# Shaping a nanobody against a LytTR-type domain

The target is a bacterial protein containing an HTH LytTR-type domain, and the sequence used may represent just that domain. The site is a patch of β-strands and adjoining loops. The binder is a nanobody of 122 residues, numbered sequentially along its chain rather than by an antibody scheme.

Target sequence: MNIFEYTFRMLEVHTKEGVYYQQAKISECLEKMRPYGFAMPHKSFVVNLDQVRGIKGYEITMMDGSVLPLSQKKGKAFREELNLFLAGRL

Starting nanobody: QVQLQESGGGLVQAGGSLRLSCAASGNTFGIEIMGWYRQAPGKEREFVASIVRQGITDYADSVKGRFTISRDNAKNTVYLQMNSLKPEDTAVYYCAVAKRRPGAKYGKDHYWGQGTQVTVSS

Predicted starting complex, target first:
Amino acid sequence: MNIFEYTFRMLEVHTKEGVYYQQAKISECLEKMRPYGFAMPHKSFVVNLDQVRGIKGYEITMMDGSVLPLSQKKGKAFREELNLFLAGRL
Amino acid sequence: QVQLQESGGGLVQAGGSLRLSCAASGNTFGIEIMGWYRQAPGKEREFVASIVRQGITDYADSVKGRFTISRDNAKNTVYLQMNSLKPEDTAVYYCAVAKRRPGAKYGKDHYWGQGTQVTVSS
């Protein structure tokens, strides 16, 4: 389970097995998933930090080559969480 | 590009019913989520209902039990059946569509209709 995407009050759960939908708030998703190494780079996404390849500017590259936005408002916090994750702290 | 054509709005007495339709045309491949929002004068645009291709729905609390969203995937059309209408349902109703970008695993482009007026008289 790599990414949650939020659209029109639907939470899309992107898994290796497929895409599933839930009626849930993305903020509640973040709180539940944060202990498992997830963070929010953008209001529409919660991502597994283990699957982040890198950040350049306002773009995040995932290990599978996908590119996601990094919002200006969330950029500092997300970079800090990624740095802690890479250092072996969550 | 996706074009959205809304229809079915109008004037109706309280307690009455209307059915809104919104047909998507153009490059419709990748349309995954369709829905309805509404905006009354002096108020923020608010969520009404949404439906994914697989049929899962969500509704605003204010319309649950009175409104039903449905879609015809073959026609790329979303419907809103509005029953037991109240004056507070008066608003411009907007069709909303989210389409997966070609070649992308994540992220969607959002398209909005021009809106259709629904007026519920007491």
């Amino acid at each position: 389970m790599n990414i949650f995407e939020y659209t029109f009050r639907m939470l899309e759960v992107h898994t290796k097995e497929g895409v599933y939908y839930q009626q849930a708030k993305i903020s509640e998703c973040l709180e539940k998933m944060r202990p498992y190494g997830f963070a929010m780079p953008h209001k529409s996404f919660v991502v597994n930090l283990d699957q982040v390849r890198g950040i350049k500017g306002y773009e995040i590259t995932m290990m599978d080559g996908s590119v996601l936005p990094l919002s200006q408002k969330k950029g500092k916090a997300f970079r800090e969480e990624l740095n802690l994750f890479l250092a072996g702290r969550l | 590009q996706v074009q959205l054509q809304e229809s079915g709005g109008g004037l109706v007495q309280a307690g009455g019913s209307l059915r809104l339709s919104c047909a998507a045309s153009g490059n419709t491949f990748g349309i995954e989520i369709m829905g309805w929002y509404r905006q009354a004068p002096g108020k923020e645009r608010e969520f009404v209902a949404s439906i994914v291709r697989q049929g899962i729905t969500d509704y605003a609390d204010s319309v649950k039990g009175r409104f039903t969203i449905s879609r015809d995937n073959a026609k790329n059309t979303v419907y809103l059946q509005m029953n037991s209408l109240k004056p507070e349902d008066t608003a411009v109703y907007y069709c909303a569509v989210a389409k997966r970008r070609p070649g992308a695993k994540y992220g969607k482009d959002h398209y909005w209709g021009q809106g259709t007026q629904v007026t519920v008289s007491s």

The target's strands present I3, E5, T7, M10, E12, H14, Y21, F45, S66 and L68, and its loops add F8, R9, Q23 and D64. In the starting complex, the nanobody surrounds target F8 with I33, Y37, F47, S50, A96, A98 and H110. Its CDR2 loop meets target R9, M10, Y21 and Q23, while CDR3 reaches across the strands.

All structures and binding outcomes here come from computation, not measurement. Each round changes the best design so far, called the parent.

## Round 1: D58N

D58N yields a binder predicted to grip the target more firmly than the starting design. In CDR2, D58 forms a salt bridge with target R9. The neutral amide of N58 hydrogen-bonds to the R9 backbone instead and still rests against target Q23. Two hydrogen bonds disappear, from binder E32 to target Y21 and from the binder Y59 backbone to target R9. The salt bridge seems dispensable, perhaps because burying a charge costs as much as pairing it returns. This variant becomes the parent.

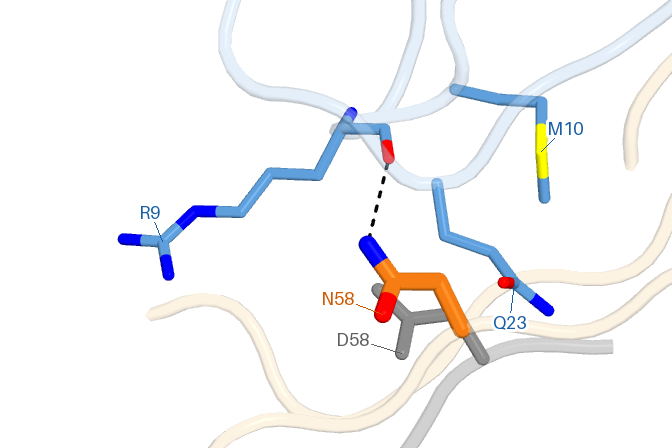
D58N beside target R9, M10 and Q23, with the old side chain in gray, the new one in orange and target residues in blue. Throughout, dashed lines are the polar contacts of just the one model drawn; the text follows the consensus of the predictions, so the two can differ.

## Round 2: V52Y/I56L/A96R

For predicted binding, V52Y/I56L/A96R is harmful. In CDR2, V52 and I56 both cover target M10 and Y21. Their replacements keep Y21 but leave M10, and Y52 hydrogen-bonds to target E12. In CDR3, R96 touches target F8 as alanine does. Binder Q54 and N58 find new contacts, but S50 and T57 lose their hydrogen bonds to the target. The added bulk may unsettle CDR2, although no single change can be blamed. The parent stays.

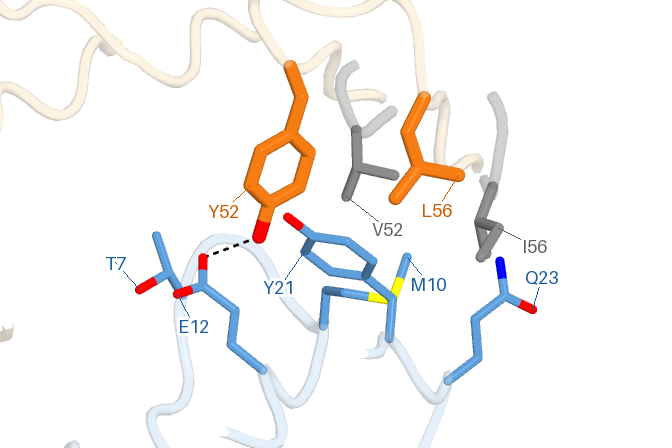
V52Y and I56L with target T7, M10, E12, Y21 and Q23.

## Round 3: I56L/N58V/A98P

In essence, I56L/N58V/A98P pushes predicted binding sharply downward. The variant cannot be placed reliably on the target, so its contacts are unknown. Valine cannot make the side-chain hydrogen bond that N58 offers target R9, leucine reshapes the surface facing target M10 and Y21, and proline constrains CDR3 beside target F8. Any of these could contribute, and none is kept.

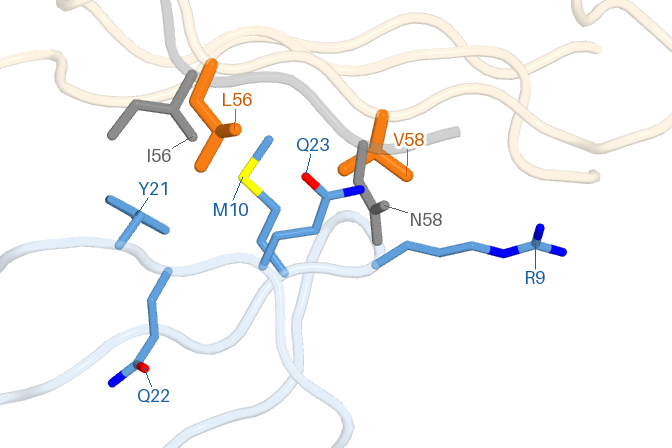
I56L and N58V with target R9, M10, Y21, Q22 and Q23.

## Round 4: H110K

The H110K variant is expected to keep roughly the parent's affinity. Histidine at this CDR3 position lies against target F8, and lysine does too, presumably through its hydrocarbon stem. Framework W112 also comes into contact with F8, without an evident benefit. A ring appears unnecessary at position 110, but the parent is retained.

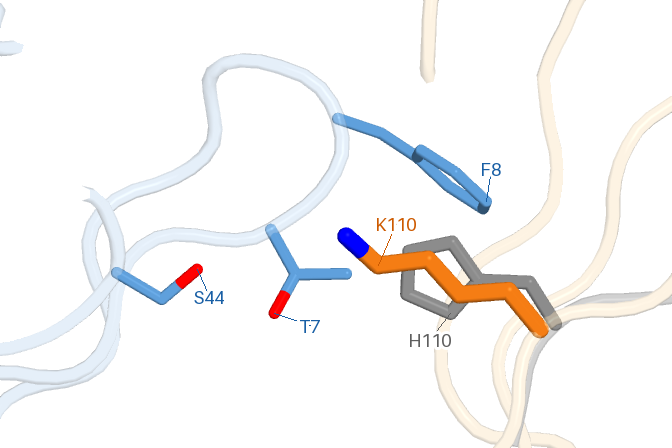
H110K with target T7, F8 and S44.

## Round 5: G107F

The predicted consequence of G107F is weakened binding. In CDR3, the G107 backbone hydrogen-bonds to target E5. Phenylalanine reaches target F45 and P69 but gives up that bond. Glycine permits close approaches and backbone shapes that other residues resist, which may matter more here than extra hydrophobic contact. Glycine stays.

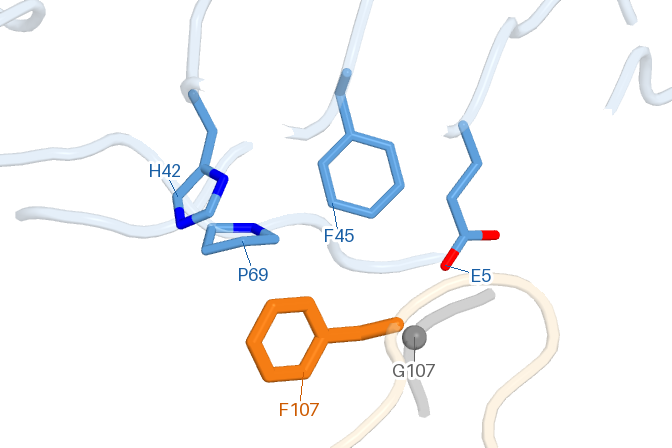
G107F with target E5, H42, F45 and P69.

## Round 6: K108Y

In comparison with the parent, the binder carrying K108Y shows a predicted gain in affinity. In CDR3, K108 forms salt bridges with target E5 and E12. Tyrosine lies across target E5, T7 and E12 and hydrogen-bonds to E12. Binder R100 takes over both salt bridges, and binder E32 regains its hydrogen bond to target Y21. The likely advantage is that a broad ring covers the strands while the acids still have a positive partner. This variant becomes the parent.

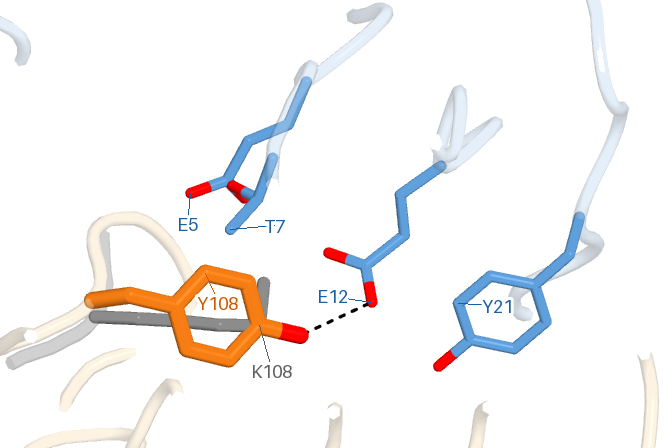
K108Y with target E5, T7, E12 and Y21.

## Round 7: A98L

A98L yields a binder predicted to grip the target far less firmly than the parent. The methyl group of A98 touches target F8, and leucine extends this contact to target T7. However, binder I33 loses target T7, N58 no longer rests against target Q23, and H110 loses target F8. These scattered losses suggest that leucine wedges apart an already close fit. Alanine stays.

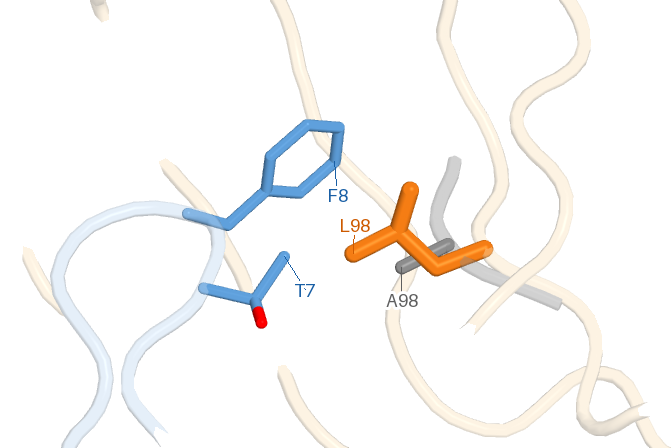
A98L with target T7 and F8.

## Round 8: Y108V

For predicted binding, Y108V is detrimental. Valine only grazes target E5 and T7, giving up both the broad contact of the tyrosine ring and its hydrogen bond to target E12. A short hydrophobic side chain apparently lacks the reach and the polar tip that suit this patch. Tyrosine stays.

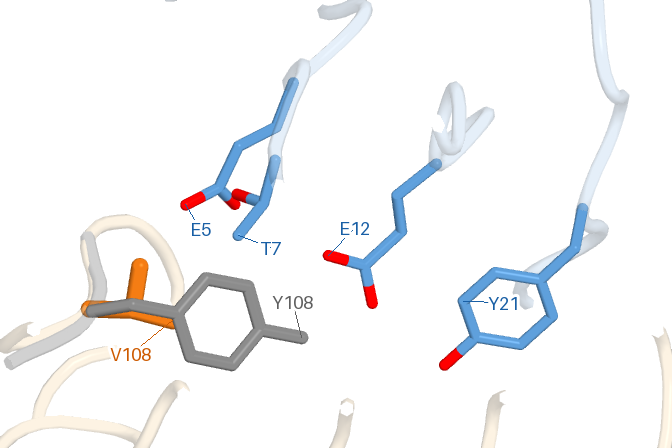
Y108V with target E5, T7, E12 and Y21.

## Round 9: A96N/A98F/Y108L

Taken together, A96N/A98F/Y108L drives predicted binding steeply downward. No dependable model of the complex emerges. The changes enlarge both CDR3 alanines beside target F8 and remove the hydroxyl that bonds to target E12. Crowding and lost hydrogen bonding would fit the two preceding rounds, but their shares cannot be separated. The parent is unchanged.

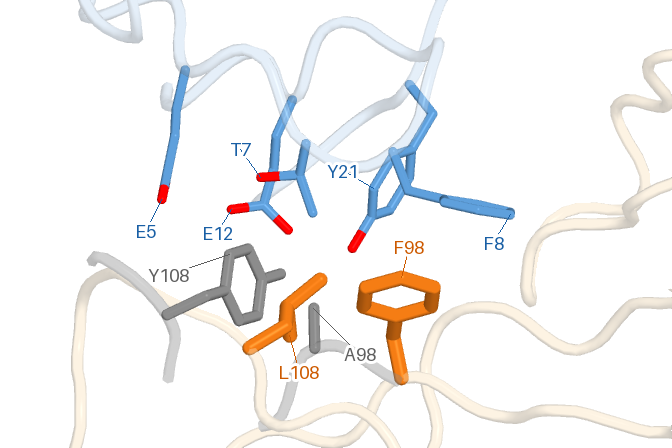
Y108L and A98F with target E5, T7, F8, E12 and Y21.

## Round 10: T57S/K99R/H110K

The T57S/K99R/H110K variant is expected to gain affinity. In CDR2, S57 keeps threonine's backbone hydrogen bond to target Q23. In CDR3, neither lysine nor arginine at 99 touches the target steadily. K110 keeps contact with target F8, and binder W112 joins it, but H110K does the same in round 4 with no clear benefit. The contacts therefore do not explain the gain or assign it to one change. All three enter the new parent.

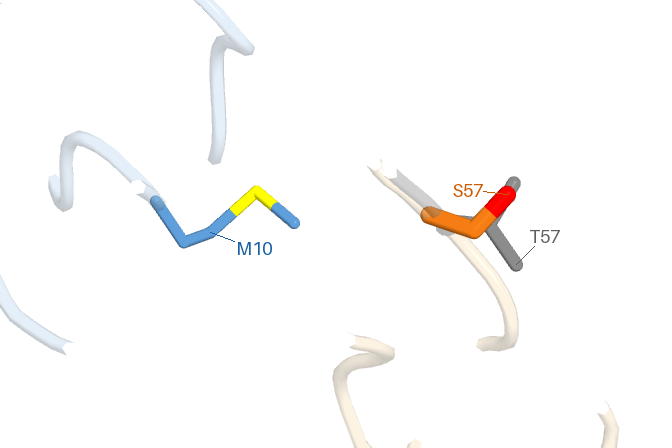
T57S with target M10.

## Round 11: A98R

The predicted consequence of A98R is weaker binding. Arginine keeps alanine's contact with target F8 and adds a hydrogen bond to target T7. Yet binder I33 parts from T7, and binder K110 and W112 part from F8. As with leucine, the larger side chain seems to gain its contact at its neighbours' expense. The change is discarded.

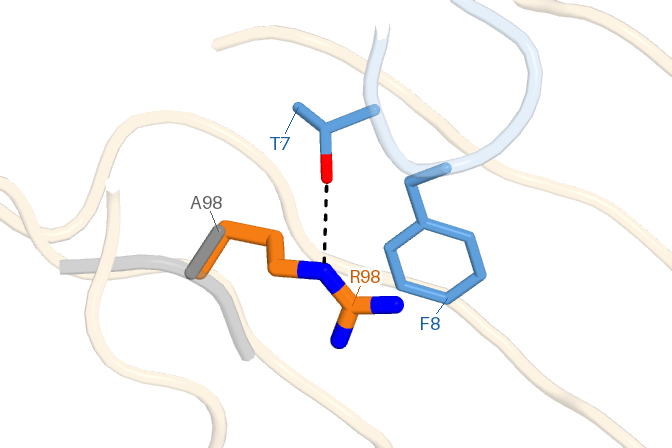
A98R with target T7 and F8.

## Round 12: Y108R

Compared with the parent, the binder carrying Y108R shows a predicted loss of affinity. Arginine forms salt bridges with target E5 and E12, but binder R100 loses its own to the same acids. Tyrosine's contact with target T7 also goes. A positive charge at 108 seems to compete with R100, whereas tyrosine complements it. Tyrosine remains.

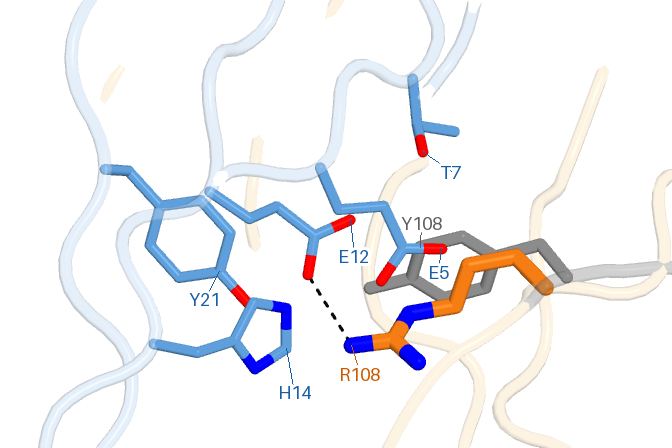
Y108R with target E5, T7, E12, H14 and Y21.

## Round 13: V97D

V97D yields a binder expected to hold the target less firmly. Valine and aspartate at this CDR3 position both make only glancing contact with target F8, so the contacts offer no explanation. Valine favors strand conformations much more than aspartate does and may help support the base of the loop. Valine stays.

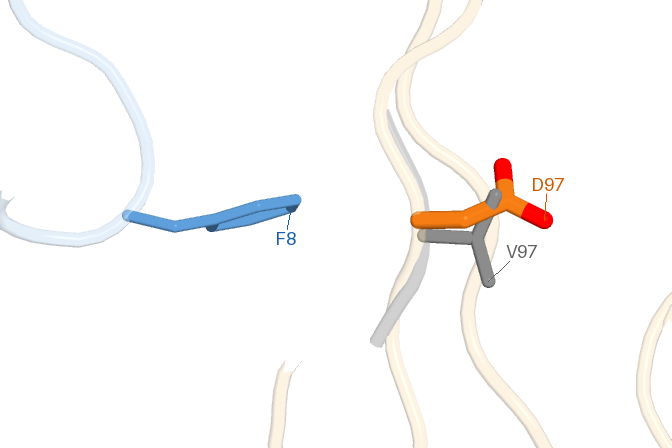
V97D with target F8.

## Round 14: I56V

For predicted binding, I56V is essentially inconsequential. Valine is one carbon shorter than isoleucine but has the same branching near the backbone, and it still covers target M10 and Y21. The extra carbon appears to contribute little to this CDR2 contact. The parent keeps isoleucine.

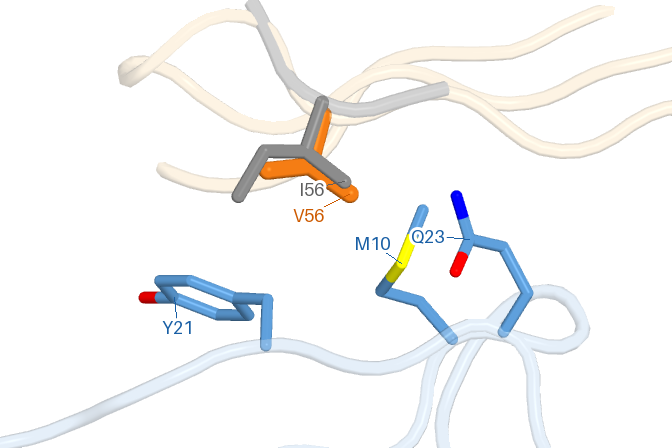
I56V with target M10, Y21 and Q23.

## Round 15: A98Y

Put simply, A98Y pushes predicted binding downward. Tyrosine touches target T7 as well as F8, but binder K110 and W112 both lose F8. Aliphatic, charged and aromatic replacements for this alanine all fare worse, which points to size as the common problem. Alanine is retained.

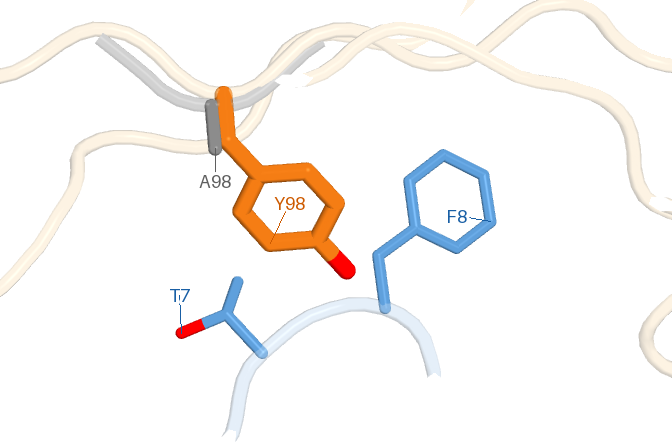
A98Y with target T7 and F8.

## Round 16: E32K/V52T/N58D

The E32K/V52T/N58D variant is expected to lose affinity. In CDR1, E32 only brushes target Y21 in this parent, and lysine finds no lasting partner. T52 keeps valine's contacts with target M10 and Y21 but adds polarity there. D58 restores the salt bridge to target R9 while giving up asparagine's contacts. The binder Y59 backbone again bonds to target R9, and binder I33 reaches target M10. The result agrees with round 1, though it does not isolate N58D. The parent stands.

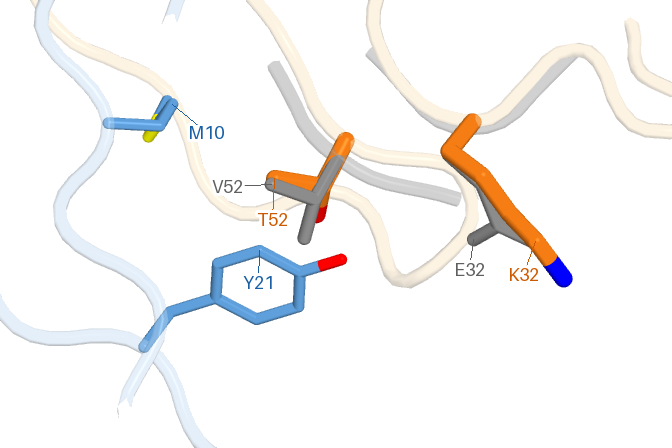
V52T and E32K with target M10 and Y21.

## Round 17: N58K

The predicted consequence of N58K is roughly preserved binding. Asparagine bonds to the target R9 backbone, whereas lysine lies along R9 and bonds to the target Q23 backbone. Binder Q54 gains a hydrogen bond to target Y21, while I56 loses target M10 and S57 loses its bond to target Q23. These exchanges apparently balance. That even a positive residue is tolerated beside R9 reinforces the idea that charge pairing matters little here. Asparagine stays.

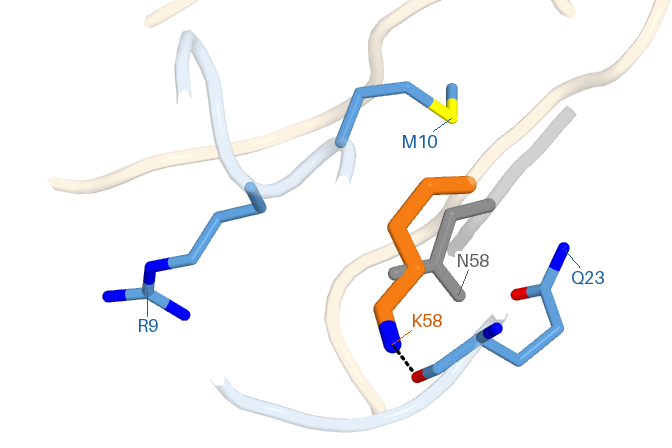
N58K with target R9, M10 and Q23.

## Round 18: V97P

Relative to the parent, the binder carrying V97P shows a large predicted loss of affinity. Proline, like valine, hardly reaches target F8. Binder W112 loses F8 and I56 gains target Q23, shifts that seem too small to explain the drop. Proline lacks a backbone NH and may distort the strand leading into CDR3. Together with V97D, this suggests a structural role for valine, which is kept.

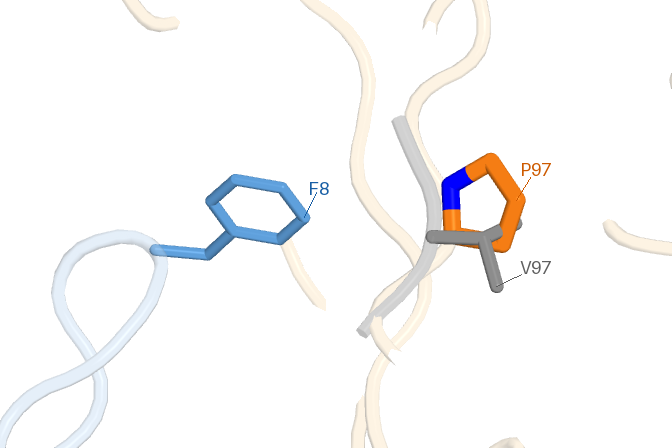
V97P with target F8.

## Round 19: S50T

S50T yields a binder predicted to grip the target about as firmly as the parent. In CDR2, threonine preserves serine's contact with target F8 and its hydrogen bond to the F8 backbone. The larger side chain also reaches target M10, while framework F47 loses F8. The gain and loss appear to cancel, and serine stays.

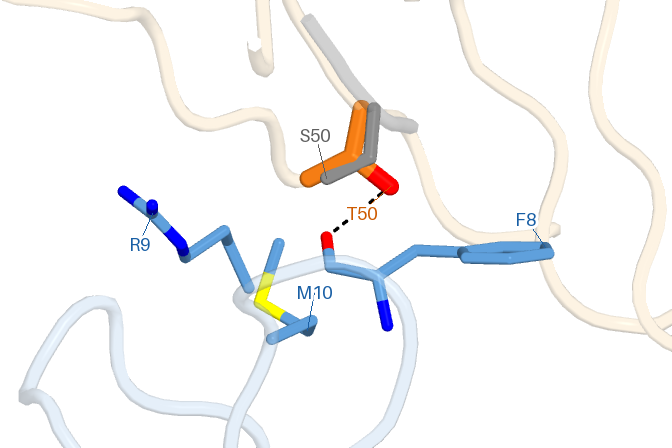
S50T with target F8, R9 and M10.

## What the target wants from a binder

The best design is the parent from round 10, carrying T57S/D58N/K99R/K108Y/H110K. Its complex is modelled with confidence, and it is predicted to bind far better than the starting nanobody.

Final nanobody: QVQLQESGGGLVQAGGSLRLSCAASGNTFGIEIMGWYRQAPGKEREFVASIVRQGISNYADSVKGRFTISRDNAKNTVYLQMNSLKPEDTAVYYCAVARRRPGAKYGYDKYWGQGTQVTVSS

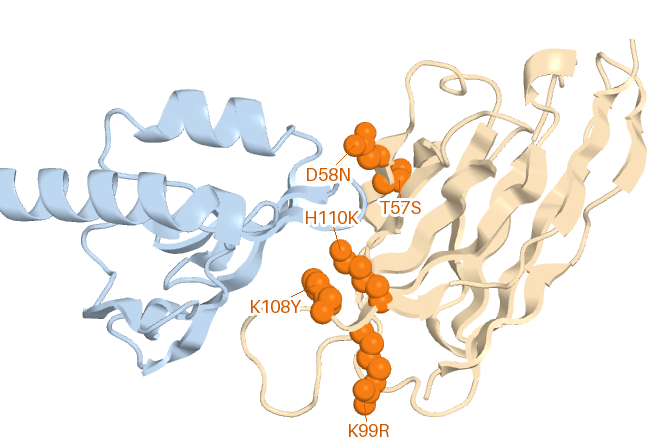
The whole final complex, with the target in pale blue, the binder in pale orange and the side chains that differ from the start as orange spheres.

The predictions favor a close enclosure of target F8, built from binder I33, Y37, F47, S50, A96, A98, K110 and W112. Position 98 does best as alanine, position 50 accepts either serine or threonine, and position 110 accepts histidine or lysine. Binder V97 seems to support this enclosure while scarcely touching the target.

Over target M10 and Y21, the favored design places compact hydrophobic residues: valine at binder position 52, tested only in combinations, and isoleucine or valine at 56. Beside target R9 and Q23, asparagine at binder position 58 is preferred to aspartate, and lysine does about as well as asparagine.

At target E5, T7 and E12, the predictions favor tyrosine at binder position 108, with R100 supplying the charge and G107 a backbone hydrogen bond. Binder Y106 covers target I3, H14, F45, S66 and L68, and binder K105 pairs with target D64, though neither is varied here.

The changes to avoid, by these predictions, are bulk at binder position 98, aspartate or proline at 97, phenylalanine at 107, and a short or positively charged side chain at 108. On this target, a new contact is a poor bargain when it displaces those its neighbours already make.